User: The target is a bacterial aminopeptidase: MAIESNIEGVSSSFDEELFLKCRTKTIEAVKLIATRIEVGMSEDDAHIVVDQVLNELGCEKKWHPSKFRIGRNTLKSFKEKSDLSIRLQEDDIFFIDIGPVFYGHEGDYGETFVVGNNEEFQKIKSASEEVFKVTAKEAEEKKLTGPALYDFAEAYTEKLGYKFNDMMKGHRLGDFPHAIFTRSSLADSEIVPNANLWVLEILITDKEQNFGAFFEDLIKFNH

The starting minibinder is: MTEEEKFAEQMKISMTEYVEAMEKNPDREDPVVVAEQAKVMSENFKDAGLNVSAEELEEYIDAMY

Modelled complex:
Amino acid sequence: MAIESNIEGVSSSFDEELFLKCRTKTIEAVKLIATRIEVGMSEDDAHIVVDQVLNELGCEKKWHPSKFRIGRNTLKSFKEKSDLSIRLQEDDIFFIDIGPVFYGHEGDYGETFVVGNNEEFQKIKSASEEVFKVTAKEAEEKKLTGPALYDFAEAYTEKLGYKFNDMMKGHRLGDFPHAIFTRSSLADSEIVPNANLWVLEILITDKEQNFGAFFEDLIKFNH
Amino acid sequence: MTEEEKFAEQMKISMTEYVEAMEKNPDREDPVVVAEQAKVMSENFKDAGLNVSAEELEEYIDAMY
């Protein structure tokens, strides 16, 4: 059965310039949210901050529920329920993943942040960003398919001494809603991504399974 | 309006409603809760003249993550 007839498709309303402005604004939103997060907040408290910032920036709607993970909850995929009793500590790690609609287009950006001076938290944050960057570069240079680029990401993660969470599989992005064109995850798509319309999701965890780090962004090819 | 255009419009409406509902639900990761919301979406598609099963709509929901 033909499940998807135009896997890199967009609507007639798609505008690449607005799409990239949406990405920039989504990144700005995440960084602004992070500056307002305070020790002692629960994830529910943090979600209030997320909504306040998105409203201030003129978010039209969310195309996916926001995610905010603190401490041990950073180990979890998005299909796993947070321990809602956790509160941000003075020496801690958290990540933010938001999916706002700006200018009729989908933003999607995720980043890990460190509170305090724990070197292991800073190392895994940096590792999550390195896995993303090296994987995106390898995928472009070698013309990797979705499965191949995720296999590379997992192998590279293990090389750095971390574990790869394979439940975070990437997906399309575009004008709202991209699901009309593509239901397949990036990891399961037997195509070489050609357009800047795919999100690479990286969730890695420490060897002892005490904390993780998430990074997610549009894969950009030679921009 | 073509059937493709009707589907796209209903998908915009239903995904917006889905995310709004799930933002308010502390059990939003529970597959039972997701399946219940997919049934709500299926009923709304049916009301709009579109025959899309709850199981198929779960695939569209998964594509938004």

All structures and outcomes here are computed predictions, not measurements.

Tell me whether A8F leaves predicted binding better or worse than that of the starting design.

Advisor: Worse. Binder Ala8, in helix 1, rests against target Ile180. Phenylalanine keeps that contact and reaches target Ser11 and Pro177, but binder Met64 loses target Phe176, and binder Glu29 stops touching target Lys81. Those losses may outweigh the local gain.

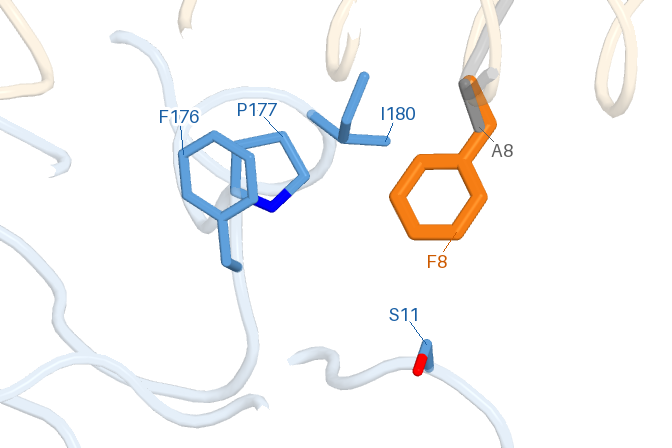
A8F, with the old side chain gray, the new one orange, and target Ser11, Phe176, Pro177 and Ile180 blue. These views use one predicted model apiece and draw its polar contacts as dashes; a bond that most other predictions lack is treated as absent in the text.

User: Any predicted binding penalty from E23K?

Advisor: Yes, a penalty. Binder Glu23, in helix 1, forms a salt bridge with target Lys62, touches Pro65 and hydrogen-bonds to the Ser66 backbone. Lysine finds no steady partner, and binder Val19 loses much of its packing. Reversing the charge apparently costs more than is gained by easing repulsion from nearby target Asp51.

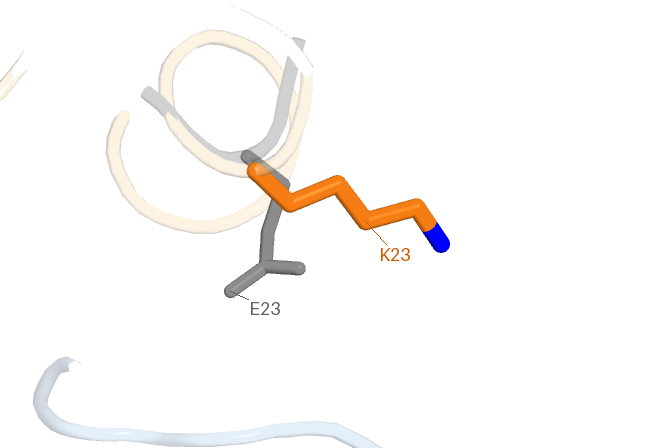
E23K, with the old binder laid onto the new pose and no target residue close enough to draw.

User: Say whether E23Y raises predicted binding.

Advisor: It doesn't; it lowers it sharply. The design has no reliable pose, so its contacts cannot be read. Tyrosine cannot form the salt bridge to target Lys62, on which the starting design may depend.

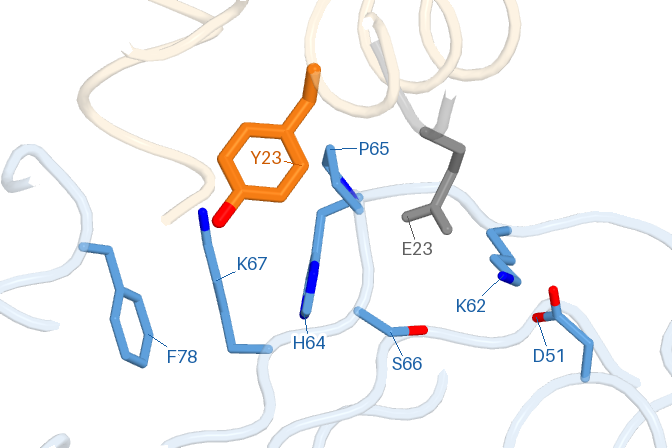
E23Y laid onto the earlier pose, near target Asp51, Lys62, Pro65 and Ser66.

User: Does E23I strengthen the modelled binding?

Advisor: No, it gets far weaker, again with no dependable placement. Isoleucine offers hydrophobic surface but neither charge nor side-chain hydrogen bonds, so it probably cannot replace glutamate's links to target Lys62 and Ser66.

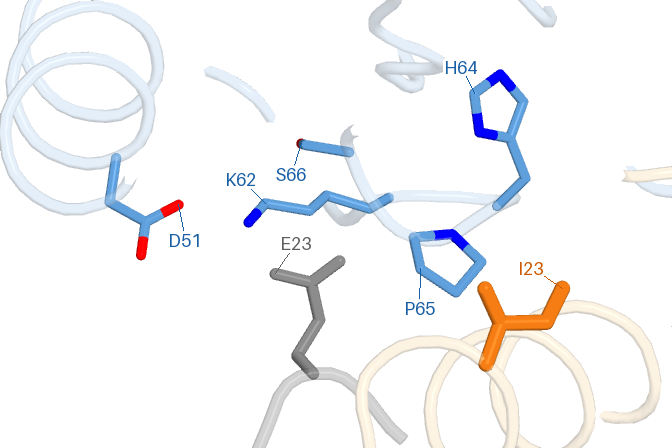
E23I laid onto the earlier pose, beside target Lys62, Pro65 and Ser66.

User: Would swapping the running best for E23A/E59Y improve our hit?

Advisor: No, it is a large predicted setback, with no trustworthy pose. The edits remove the salt bridges from binder Glu23 to target Lys62 and from binder Glu59, in helix 3, to target Arg183. Their separate costs are unknown.

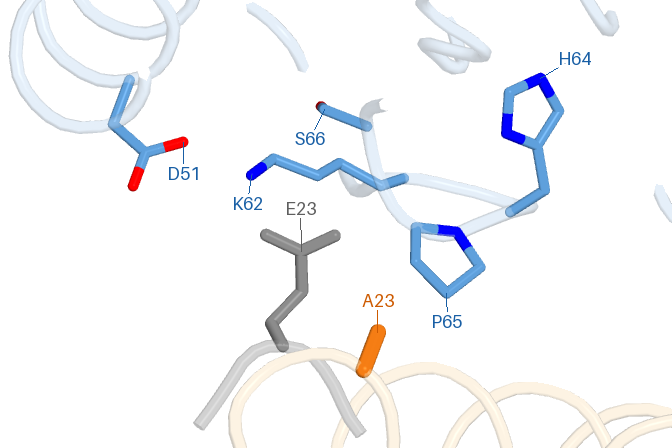
E23A laid onto the earlier pose, with target Asp51, Lys62, Pro65 and Ser66.

User: True or false: V19S/A63D would cost some predicted binding.

Advisor: True. Binder Val19, in helix 1, nestles against target Lys62, Trp63, His64 and Pro65, whereas serine only hydrogen-bonds to the Lys62 backbone. In helix 3, binder Asp63 hydrogen-bonds to target His178 and touches Arg183, much as alanine does, but loses target Ala179. Reduced nonpolar packing is a plausible cause, though either edit could be responsible.

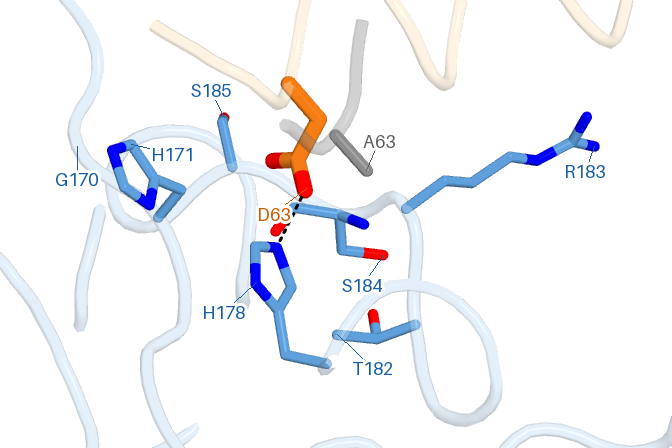
A63D among target His171, His178, Thr182 and Arg183.

User: Does E23Y/E59D leave predicted binding better or worse than the running best?

Advisor: Far worse, and the pose is too uncertain to interpret. Aspartate keeps the charge at binder position 59 with less reach toward target Arg183. E23Y alone already does great harm in this design, so little can be learned about E59D.

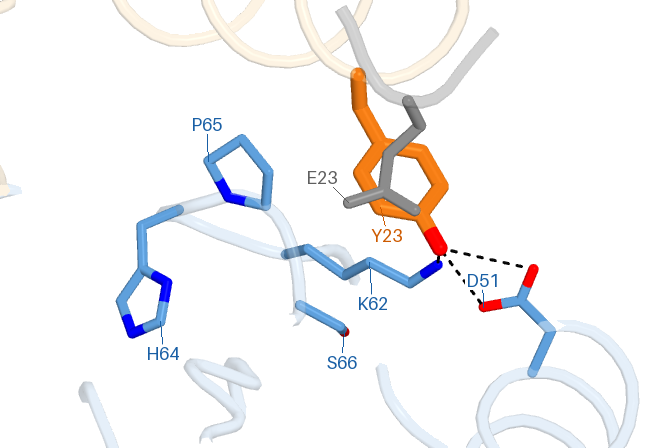
E23Y with target Asp51, Lys62, His64, Pro65 and Ser66.

User: Any binding penalty expected from D30Y?

Advisor: None; it's a large predicted bonus. Binder Asp30, in helix 2, has no steady target contact, while tyrosine lies against target Phe78 and Lys79. Its ring probably suits the aromatic face and lysine's hydrocarbon stem. Binder Phe7, Met11 and Tyr18 also gain packing, although the salt bridge from binder Asp27 to target Lys81 disappears. This design becomes the running best.

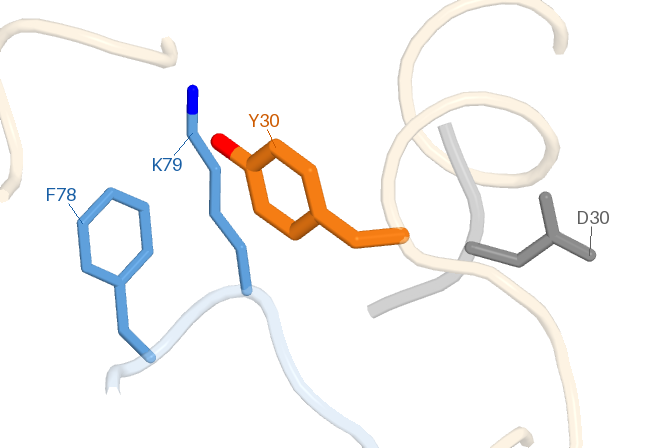
D30Y beside target Phe78 and Lys79.

User: Say whether Y18S/P31E raises modelled binding.

Advisor: It does. Binder Tyr18, in helix 1, touches target Pro65, and serine gives that up. Binder position 31, in helix 2, has no steady contact before or after. The benefit may be indirect: binder Met64 gains target Phe176, Pro177 and a backbone hydrogen bond to His178, although binder Tyr30 loses target Phe78. Neither edit can be credited alone, and both join D30Y in the running best.

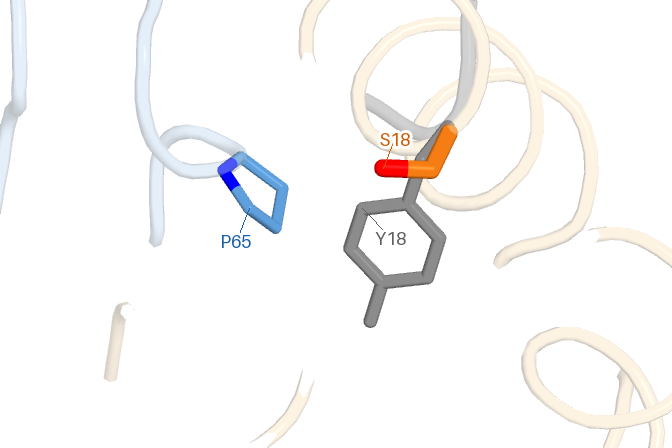
Y18S beside target Pro65.

User: Does V19Y/Y60W strengthen predicted binding?

Advisor: No, it gets much weaker. Binder Tyr19 meets the same target stretch as valine, Lys62 to Pro65. In helix 3, binder Trp60 keeps tyrosine's contacts with target Ala179 and Arg183 and adds a hydrogen bond to the Ala179 backbone. However, binder Glu23 loses its packing against target Lys62 and Pro65. The ring at position 19 may displace it, but the edits are not separated.

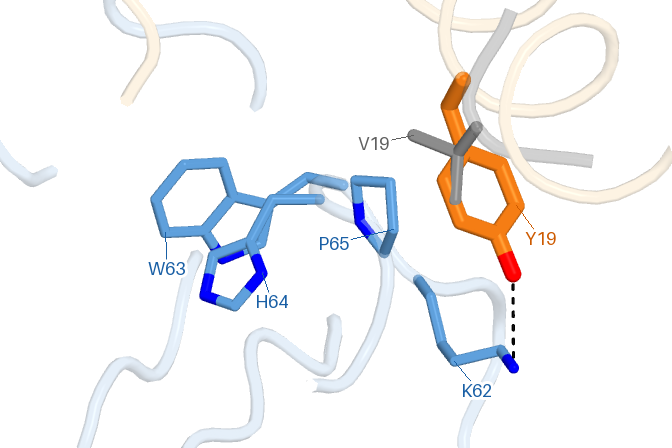
V19Y against target Lys62, Trp63, His64 and Pro65.

User: Would swapping the running best for V19W improve our hit?

Advisor: No, a large setback is predicted. Tryptophan hydrogen-bonds to the backbone of target Trp63 but loses valine's contact with Lys62. Along helix 1, binder Met15 and Met22 lose target Phe176 and Pro65, respectively. This suggests that a bulky residue here props the helix away from the surface.

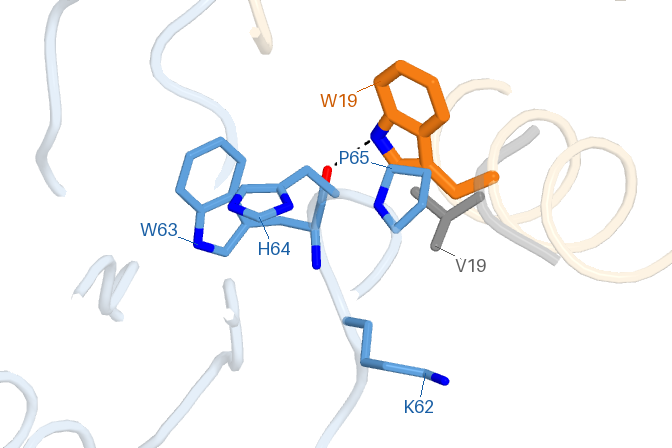
V19W against target Lys62, Trp63, His64 and Pro65.

User: True or false: Y65I would cost some modelled binding.

Advisor: False; it is roughly retained. The binder's terminal Tyr65 touches target Trp63, His64, Pro65 and Phe78, while isoleucine reaches only Phe78. The ring's broader contacts seem dispensable, though without a gain the running best keeps tyrosine.

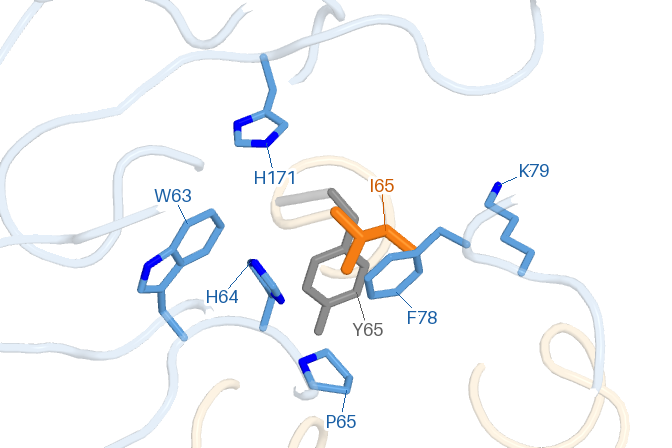
Y65I near target Trp63, His64, Pro65 and Phe78.

User: Tell me whether D62I/M64W leaves predicted binding better or worse.

Advisor: Worse. Both edits sit in helix 3. Isoleucine removes binder Asp62's salt bridge to target Lys79. Binder Met64 fits against target Trp63 and the stretch from Phe176 to Ala179; tryptophan keeps Trp63 but trades that stretch for target His64, Pro65 and a backbone hydrogen bond to His171. Either loss could explain the decline.

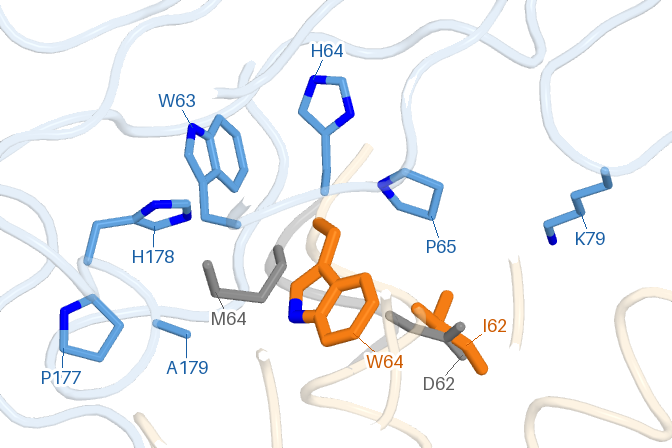
D62I/M64W with target Trp63, His64, Pro65, Lys79 and His178.

User: Any binding penalty from E23Y on the current running best?

Advisor: None is predicted, and no bonus either, so Glu23 stays. Tyrosine replaces the salt bridge to target Lys62 with a hydrogen bond, while keeping contact with Pro65 and the Ser66 backbone. The same edit is very damaging in the starting design, so the edits adopted since then probably make the interface less reliant on this charge.

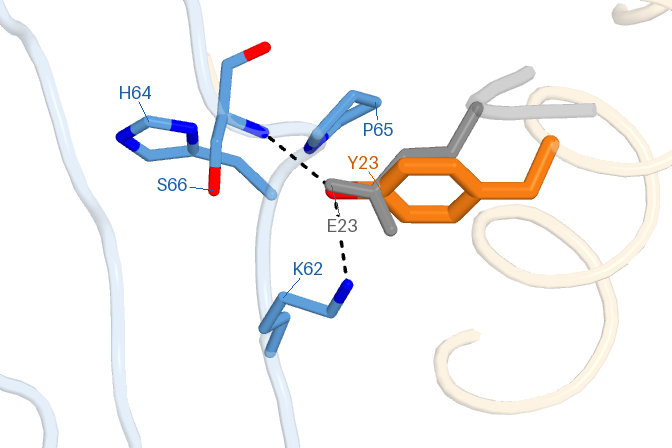
E23Y beside target Lys62, His64, Pro65 and Ser66.

User: Say whether A8Y raises computed binding.

Advisor: It doesn't; it is about flat. Binder Ala8 only grazes target Ile180, and tyrosine makes fuller contact with no changes elsewhere. Extra surface here seems to add little, and alanine stays.

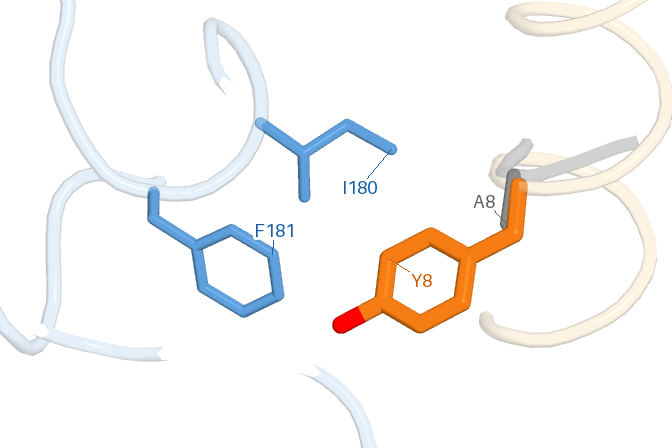
A8Y near target Ile180 and Phe181.

User: Does E29L/Y60E strengthen predicted binding?

Advisor: No, it gets weaker. Binder Glu29, in a loop, forms a salt bridge with target Lys81, which leucine merely brushes. Glutamate at binder position 60 loses tyrosine's packing against target Ala179 and Arg183 and forms no steady salt bridge, despite the arginine's opposite charge. Both edits may contribute.

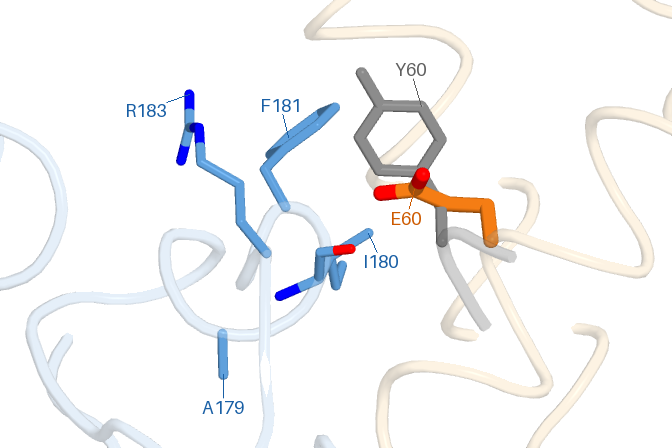
Y60E near target Ala179, Ile180, Phe181 and Arg183.

User: Would swapping the running best for E29D improve our hit?

Advisor: No, it's a lateral change in the prediction, and Glu29 stays. The shorter aspartate gives up packing against target Lys81 but preserves the salt bridge, suggesting that either acid serves here.

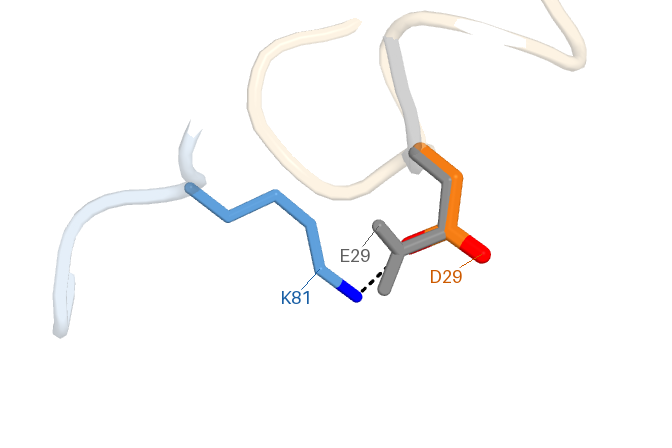
E29D beside target Lys81.

User: True or false: K12F/Y60M would cost some predicted binding.

Advisor: True. Binder Lys12, in helix 1, lies along target Phe176 and Pro177; phenylalanine keeps Phe176 but exchanges Pro177 for target Lys61. Methionine at binder position 60 keeps target Arg183 but loses Ala179, and binder Glu59's salt bridge to Arg183 disappears. A looser fit on this target loop may be the cause, though neither edit is isolated.

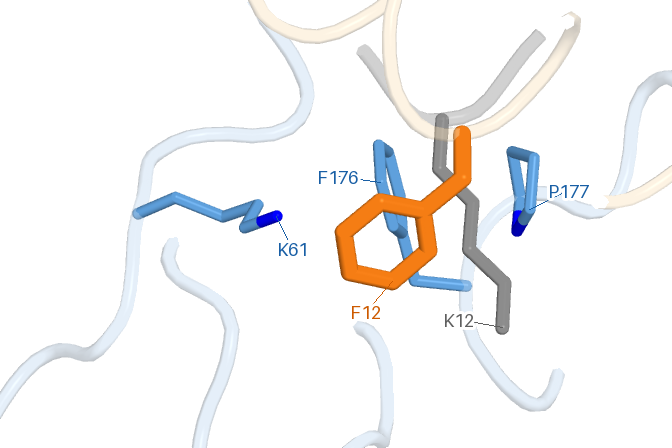
K12F with target Lys61, Phe176 and Pro177.

User: Which design is best overall?

Advisor: The D30Y/Y18S/P31E design, which is predicted to bind far better than the start and has a confidently modelled interface: MTEEEKFAEQMKISMTESVEAMEKNPDREYEVVVAEQAKVMSENFKDAGLNVSAEELEEYIDAMY

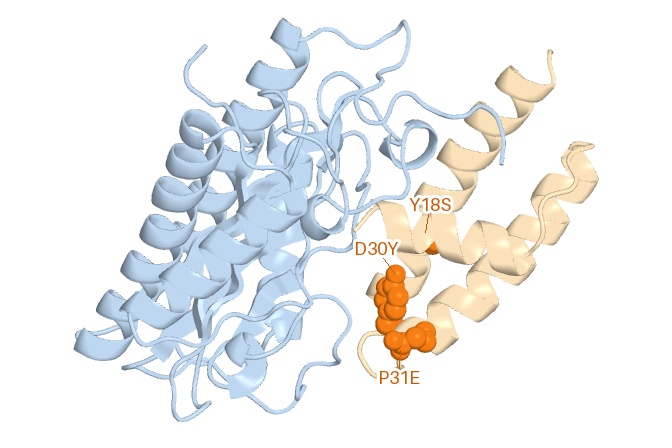
The final complex, with the target pale blue, the binder pale orange, and the Y18S, D30Y and P31E side chains as orange spheres.

User: What does this target want from a binder?

Advisor: The predictions favor nonpolar packing against the target's loops, supported by acids facing its basic residues. The clearest gain comes from tyrosine at binder position 30, beside target Phe78 and Lys79. Binder Ser18 and Glu31 help as a pair, apparently indirectly.

Compact, hydrophobic binder Val19 suits the target stretch from Lys62 to Pro65. Binder Met11, Lys12, Met15, Tyr60, Ala63 and Met64 cover the target from Phe176 to Arg183, with flexible chains, an aromatic ring and a small side chain. Binder Glu23, Glu29, Glu59 and Asp62 pair with target Lys62, Lys81, Arg183 and Lys79, respectively.

The predictions argue against bulky rings at binder position 19 and, in the starting design, against phenylalanine at 8 or losing Glu23. Designs replacing binder Tyr60, Ala63 or Met64 also fare worse, though always alongside another edit. The best design tolerates A8Y, E23Y, E29D or Y65I individually, with no predicted gain.